# Fitting a nanobody to the mixed chemistry of a GrpB family protein

This site on a GrpB family protein mixes aromatic and aliphatic side chains with acids, bases and loops rich in proline and glycine. A binder has to cover the greasy parts without stranding the polar groups between them.

Target sequence: MPTFEEITRHTEPDPDGNPWVQGPPPSAVVELVPYNPQWPQRYRDLVEAVREALGTAVLATQHVGSTSVPGLAAKDVIDIDLTVADPRDEAAYVPALERLGYVLVIREPWWHEHRCLRLEDPAANLHVFGPDCPEIIRHRMFRDWLRDNPDDRALYERGKRAAIPGGGTMMAYNLRKQDVIREIYERMFRAAGML

Starting nanobody (VHH): QVQLQESGGGLVQPGGSLRLSCAASGFTLRNADMSWVRQAPGEGREWVSGIEGGSGSTDYADSVKGRFTIARDNVKNTLYLLMDSLKSDDTAVYYCAKISYNFGDPWGLVHVSWGQGTQVTVSS

Backbone model:
């Protein structure tokens, strides 16, 4: 079980790590759409296929990211946390996921041994972590907080909308969105008695 | 360890020019999302200009477009801000910033490394 310090820490990336397995993606327009009530069923269908392909290698799954929060505008991409025994053992999960159409796109050995596999249709990001990873707890807590706290849900959505530039100000929006996200994390952790 | 060291600030008359430098260590500048951000006394931070690591695409705030140029020298691992046609409104501390990502964070948390800043004063 991670400590409160491990859960509340905003762990920095390796400053010179290259996470892109397939090379960095081309620039793409990010578009937010209104919450789609079909997103929970799409998540369940995706997980059913993953569980069938991986069997006992699946230790846990969870729906995360903005599509997991009813009423929150989001990119039309399902984010899934997948827990496996050891993310470094790529042979245990990557070939089977590739047969479903996933592609390994991210490897972050410096950050919780994270891997990400991308599916294009339906669009999904499958984030692979090991057991007891503090990030899985953080992801779930933030989701549940936004589900239960409409004011912060609205604040988070406004931050995302402000981050979609009408002419290439994405870096300014990333800097501003950072403050909103950190403010919500702090409120959440204090309410949980972890700070 | 990421370190950013700005230099090149100073006192300049309106209409003058300066070139700011940001010496970077602990990472490869070519691959990094980098920005210049300024802060005048008693004011919030104002984003000035940025360059994307992958594409090298540049962008500018409306207040400086046409007068400022962001550039990088990947051999020296140094970021530049070339400032022309300076105005009193440009008086501020100028900071170099590196924006970094953990791609497994589905909520969009990013990390920003800041330099110590360099003072630009445009004397009217």
């Amino acid at each position: 079980m991670p400590t409160f310090e491990e859960i509340t820490r905003h762990t920095e990336p390796d400053p010179d790590g290259n996470p892109w397995v397939q090379g960095p993606p081309p620039s793409a327009v990010v578009e937010l759409v209104p919450y789609n009530p079909q997103w929970p069923q799409r998540y369940r269908d995706l997980v059913e296929a993953v569980r069938e392909a991986l069997g006992t290698a699946v230790l846990a799954t969870q729906h995360v990211g903005s599509t997991s929060v009813p009423g929150l505008a989001a990119k039309d991409v399902i984010d899934i946390d997948l827990t496996v025994a050891d993310p470094r053992d790529e042979a245990a999960y990557v070939p089977a996921l590739e047969r479903l159409g996933y592609v390994l796109v991210i490897r972050e050995p410096w950050w919780h041994e994270h891997r990400c596999l991308r599916l294009e249709d339906p669009a999904a990001n499958l984030h692979v972590f090991g057991p007891d990873c503090p990030e899985i707890i953080r992801h779930r807590m933030f989701r549940d907080w936004l589900r239960d706290n409409p004011d912060d849900r609205a604040l988070y959505e406004r931050g995302k909308r402000a981050a979609i530039p009408g002419g290439g100000t994405m870096m300014a929006y990333n800097l501003r969105k950072q403050d909103v996200i950190r403010e919500i994390y702090e409120r959440m952790f204090r309410a949980a008695g972890m700070l | 360890q990421v370190q950013l060291q700005e230099s090149g600030g100073g006192l300049v008359q309106p209409g003058g020019s300066l070139r700011l430098s940001c010496a970077a260590s602990g990472f490869t500048l070519r691959n990094a999302d980098m920005s210049w951000v300024r802060q005048a006394p008693g004011e919030g931070r104002e984003w000035v200009s940025g360059i994307e690591g992958g594409s090298g695409s540049t962008d500018y705030a409306d207040s400086v477009k046409g007068r400022f140029t962001i550039a990088r020298d990947n051999v020296k691992n140094t970021l530049y801000l070339l400032m022309d046609s300076l105005k009193s409104d440009d008086t501020a501390v100028y900071y170099c910033a590196k924006i970094s990502y953990n791609f497994g964070d589905p909520w969009g948390l990013v990390h920003v490394s800041w330099g110590q800043g360099t003072q630009v004063t445009v004397s009217s």

All structures and binding outcomes here come from computation, not measurement. Residues are numbered sequentially along each chain, not by an antibody scheme. Each trial mutates the working design, meaning the best one so far.

## 1. Positions 103, 104 and 107

The variant with phenylalanine 103 to serine, glycine 104 to phenylalanine and tryptophan 107 to aspartate is dropped, with weaker predicted binding. In the binder's CDR3 loop, Ser103 loses target Pro19 and Trp20, while position 104 moves its backbone hydrogen bond from target His139 to His127. Asp107 retains target Phe142 but covers less surface. No single mutation can be blamed.

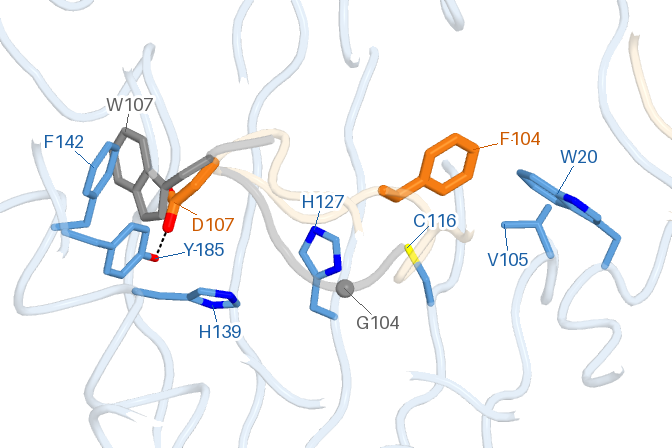
Tryptophan 107 to aspartate and glycine 104 to phenylalanine, with old side chains gray, new ones orange and target residues, including His127 and Phe142, blue. Each close-up shows one of several predicted models, with close polar atoms joined by dashes; the text follows the consensus of the predictions, so the two can differ.

## 2. Positions 103 and 107

Phenylalanine 103 to tyrosine with tryptophan 107 to glutamate is expected to leave binding about as is, so neither is kept. Tyr103 preserves the old ring's contacts. Glu107 hydrogen-bonds to target Ser66 and Tyr156, which may offset the lost tryptophan packing.

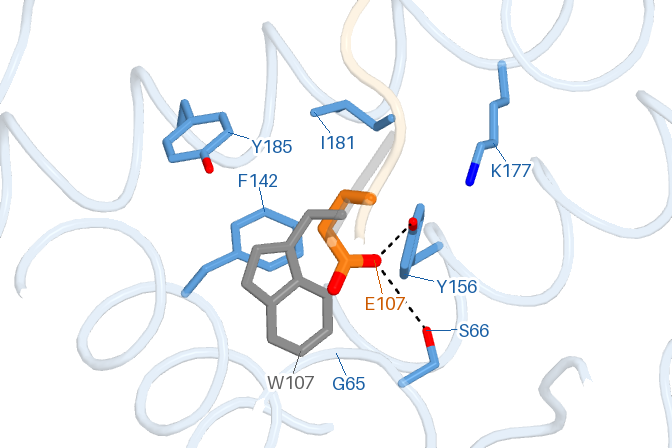
Tryptophan 107 to glutamate, with target Ser66, Phe142 and Tyr156.

## 3. Positions 54 and 108

Introducing glycine 54 to tyrosine and glycine 108 to aspartate raises predicted affinity, and both enter the working design. Neither glycine offers much contact. In CDR2, Tyr54 now lies against target Asn18, Trp20 and Pro24 and hydrogen-bonds to the backbone of Gly17 and Asn18. Asp108 forms salt bridges with target Lys75 and Lys177. Either mutation could supply the gain.

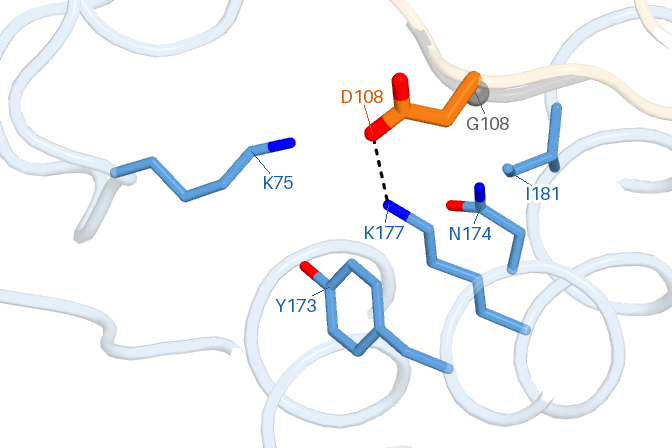
Glycine 108 to aspartate, with target Lys75 and Lys177.

## 4. Position 52

If glutamate 52 to tyrosine were made, binding would probably be much the same, so glutamate stays. Both residues touch target Met171. Tyrosine swaps a hydrogen bond to target Ser27 for bonds to Thr169 and the Met171 backbone, apparently an even trade.

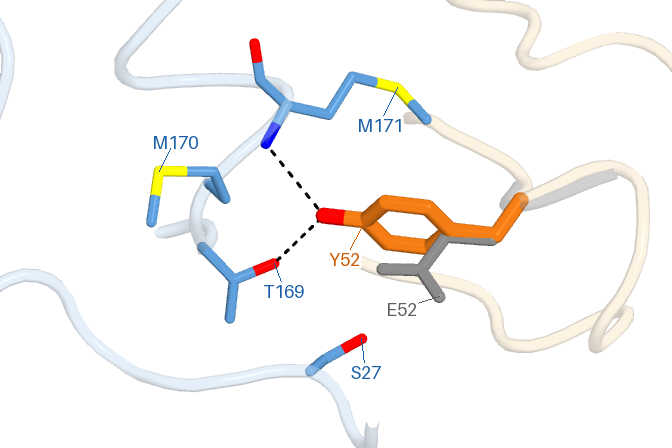
Glutamate 52 to tyrosine, with target Ser27, Thr169 and Met171.

## 5. Positions 33, 104 and 109

For aspartate 33 to asparagine, glycine 104 to aspartate and leucine 109 to phenylalanine, the computed verdict is detrimental, and none is kept. Asn33 still touches target Met171, but Phe109 loses target Ile181. Position 104 again exchanges target His139 for His127, suggesting that a side chain here changes how the loop sits.

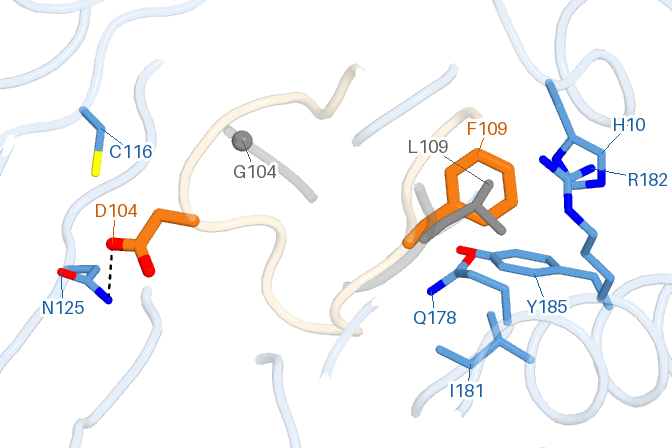
Leucine 109 to phenylalanine and glycine 104 to aspartate, with target His10, Asn125 and Arg182.

## 6. Positions 102, 103 and 107

The variant with asparagine 102 to lysine, phenylalanine 103 to methionine and tryptophan 107 to leucine is discarded, as it is predicted to bind far worse. Lys102 loses a hydrogen bond to the target's Thr11 backbone and brings positive charge near target Arg182, a plausible repulsion. Met103 no longer reaches target Pro19, and Leu107 gives up the tryptophan's hydrogen bonds without replacing them.

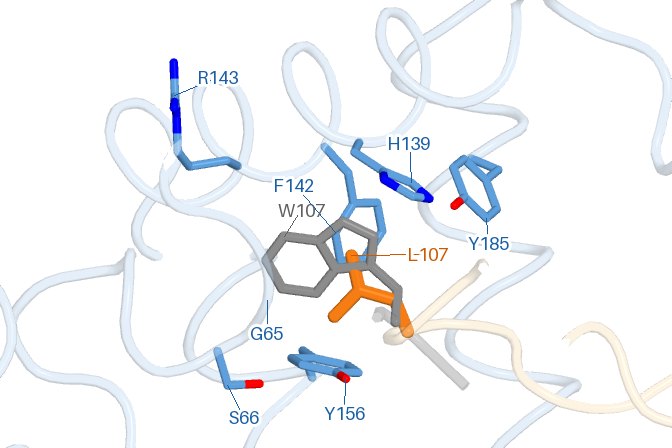
Tryptophan 107 to leucine, with target Gly65, Phe142 and Tyr156.

## 7. Positions 54 and 108

Tyrosine 54 to arginine with aspartate 108 to arginine is expected to weaken binding, so the working design stands. Arg54 only grazes the target loop that tyrosine grips. Arg108 cannot form salt bridges with target Lys75 and Lys177, which share its charge. Either loss could matter.

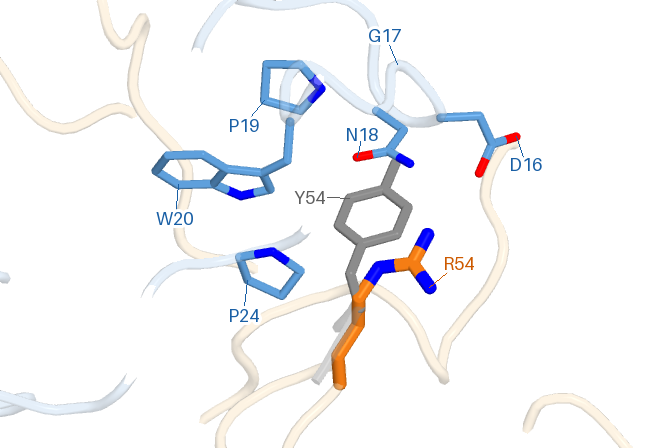
Tyrosine 54 to arginine, with target Asn18, Trp20 and Pro24.

## 8. Positions 27, 104 and 109

Introducing phenylalanine 27 to asparagine, glycine 104 to histidine and leucine 109 to serine sharply lowers predicted affinity, and the set is rejected. Asn27 gains a hydrogen bond to target Glu12, and His104 keeps target His139 while adding Trp111 and Phe129, among others. Ser109, however, abandons leucine's packing against target His10, Ile181, Arg182 and Tyr185. New contacts evidently do not guarantee a better fit.

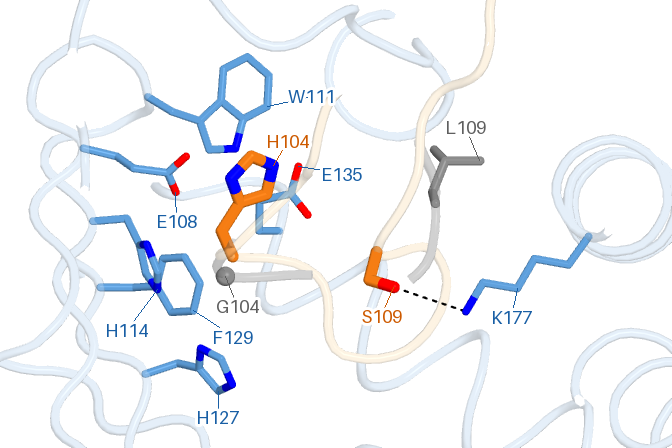
Glycine 104 to histidine and leucine 109 to serine, with target Trp111, Phe129 and Lys177.

## 9. Positions 104 and 107

If glycine 104 to tryptophan and tryptophan 107 to serine were made, binding would probably be badly compromised, so both are set aside. Trp104 moves its backbone bond to target His127, and binder Pro106 loses target Gly65, as though the bulk displaces the loop. Ser107 keeps target Phe142 but loses Tyr156.

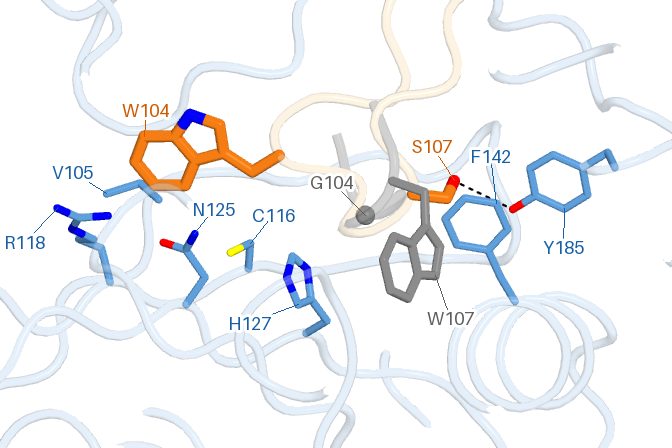
Tryptophan 107 to serine and glycine 104 to tryptophan, with target His127, Phe142 and Tyr185.

## 10. Positions 52 and 109

For glutamate 52 to isoleucine with leucine 109 to threonine, the computed verdict is strongly detrimental, and neither is kept. Ile52 cannot hydrogen-bond to target Ser27. Thr109 bonds to target Asn174 but leaves the His10 and Ile181 patch, hinting that a small polar residue is a poor substitute there. Binder Tyr54 also loses part of its hold.

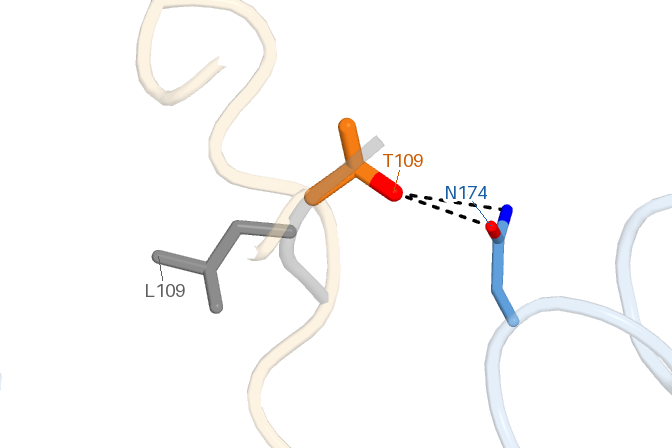
Leucine 109 to threonine near target Asn174, with the old binder laid onto the new pose.

## 11. Position 107

The tryptophan 107 to aspartate variant is a keeper, predicted to bind better. Asp107 sheds much of the tryptophan's packing but stays against target Phe142 and Tyr156, hydrogen-bonding to Tyr156 through its side chain and Lys177 through its backbone. A compact polar group may fit more comfortably, though binder Asp108 loses its salt bridge to target Lys177, so contacts explain the gain only partly. In hindsight, the other mutations in trial 1 look more suspect, although the background differs.

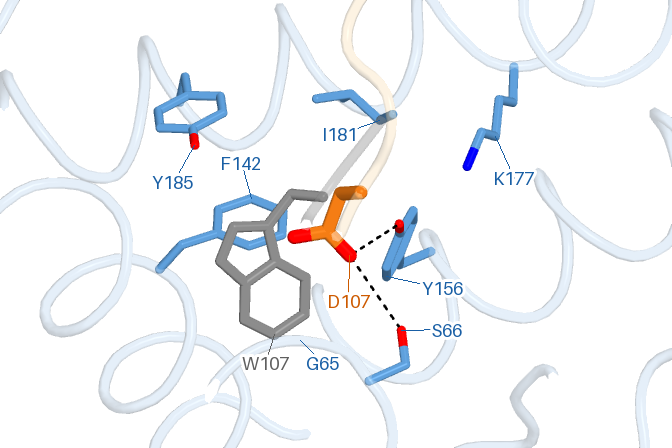
Tryptophan 107 to aspartate, with target Phe142, Tyr156 and Lys177.

## 12. Positions 52, 103 and 108

Glutamate 52 to tyrosine, phenylalanine 103 to tyrosine and aspartate 108 to glycine are together expected to improve binding, and all carry forward. Tyr52 rests against target Ser27 and Met171 and hydrogen-bonds to Thr169 and the backbone of Met170 and Met171. Tyr103 keeps the same partners. Gly108 trades the salt bridge with target Lys75 for a backbone bond to Gln178. Since Tyr52 alone is neutral in trial 4, any benefit from it may depend on context.

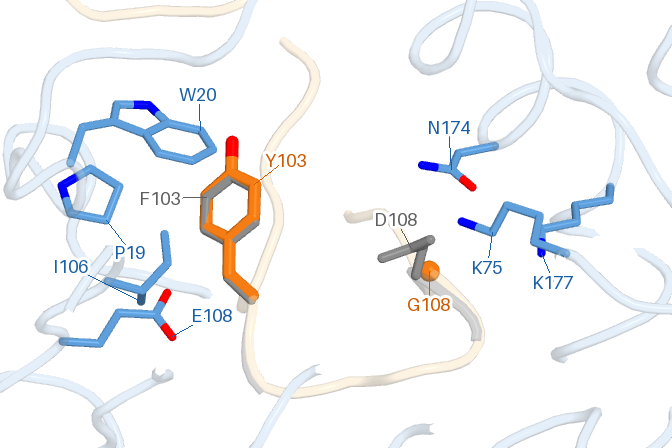
Phenylalanine 103 to tyrosine and aspartate 108 to glycine, with target Trp20, Lys75 and Glu108.

## 13. Position 103

Introducing tyrosine 103 to phenylalanine keeps predicted affinity about level, so tyrosine stays. Both rings contact target Pro19, Trp20, Ile106 and Glu108. The hydroxyl seems dispensable, which points to position 52, position 108 or both for the previous gain.

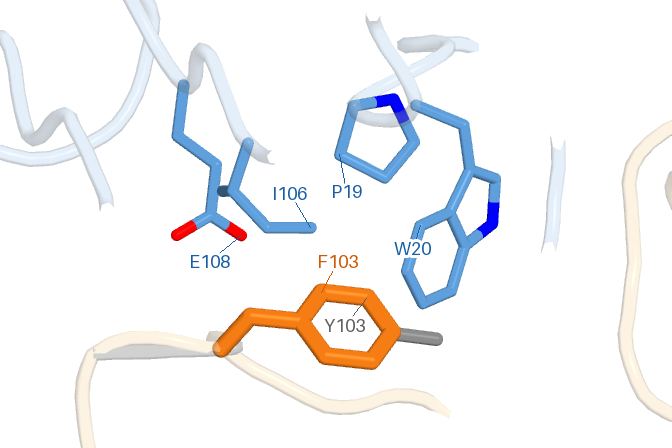
Tyrosine 103 to phenylalanine, with target Pro19, Trp20, Ile106 and Glu108.

## 14. Positions 107 and 109

If aspartate 107 to phenylalanine and leucine 109 to proline were made, binding would probably suffer, so neither is adopted. Phe107 touches more surface but loses the hydrogen bonds to target Tyr156 and Lys177. Pro109 retains leucine's partners, though its rigid backbone could strain the loop.

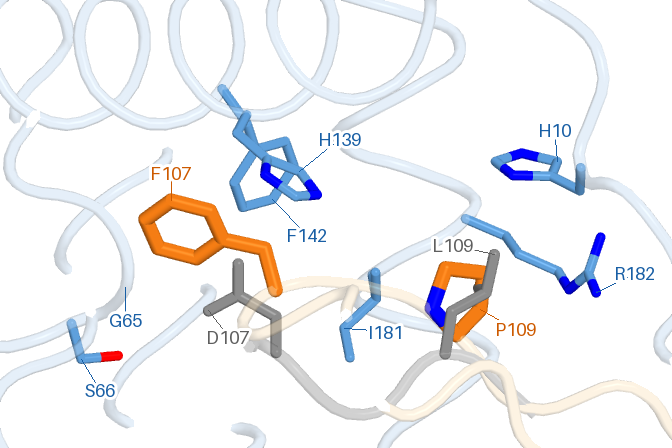
Aspartate 107 to phenylalanine and leucine 109 to proline, with target His10, Phe142 and Ile181.

## 15. Positions 33, 102 and 106

For aspartate 33 to phenylalanine, asparagine 102 to phenylalanine and proline 106 to threonine, the computed verdict is strongly detrimental, and the working design stands. Phe33 adds contact with target Trp20, but Phe102 loses target Pro13 and the bond to the Thr11 backbone. Thr106 loses target Gly65 and His139, and removing proline may also loosen the loop.

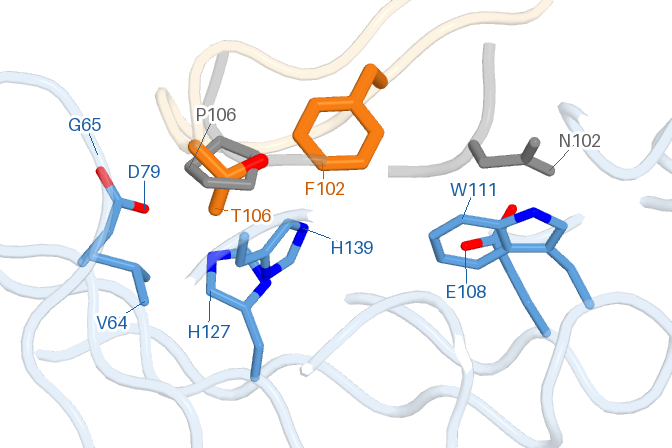
Proline 106 to threonine and asparagine 102 to phenylalanine, with target Val64, Asp79 and Trp111.

## What the predictions favor

The best design overall: QVQLQESGGGLVQPGGSLRLSCAASGFTLRNADMSWVRQAPGEGREWVSGIYGYSGSTDYADSVKGRFTIARDNVKNTLYLLMDSLKSDDTAVYYCAKISYNYGDPDGLVHVSWGQGTQVTVSS

It carries glutamate 52 to tyrosine, glycine 54 to tyrosine, phenylalanine 103 to tyrosine and tryptophan 107 to aspartate. Its interface is confidently modelled, and its predicted binding is far better than the starting design's.

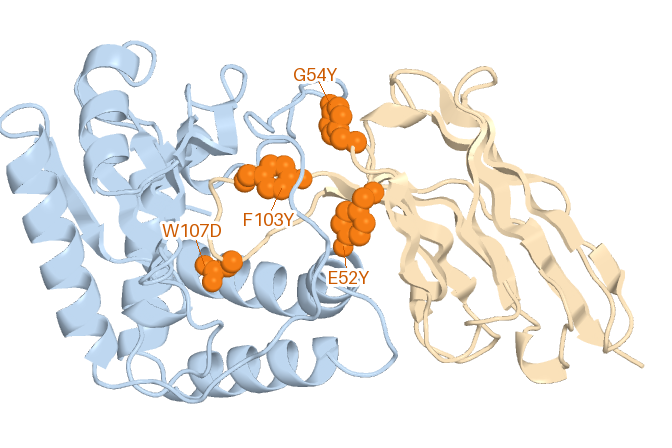
The final complex, with the target pale blue, the binder pale orange and side chains that differ from the start as orange spheres.

In the binder's CDR2, the predictions favor tyrosines at 52 and 54, which combine ring packing with hydrogen bonds to target loop backbone, though both arrive alongside other mutations.

CDR3 carries most of the interface. The clearest preference is aspartate over tryptophan at 107, bonded to target Tyr156. Around it, the predictions favor Asn102 for its bond to target backbone, phenylalanine or tyrosine at 103, glycine at 104, proline at 106 and hydrophobic leucine at 109. Position 108 does not appear to need a salt bridge.

The changes to avoid are a side chain at 104, a small polar residue at 109, loss of the ring at 103, and positive charge at 54, 102 or 108. These warnings all come from combined mutations, so each remains an inference.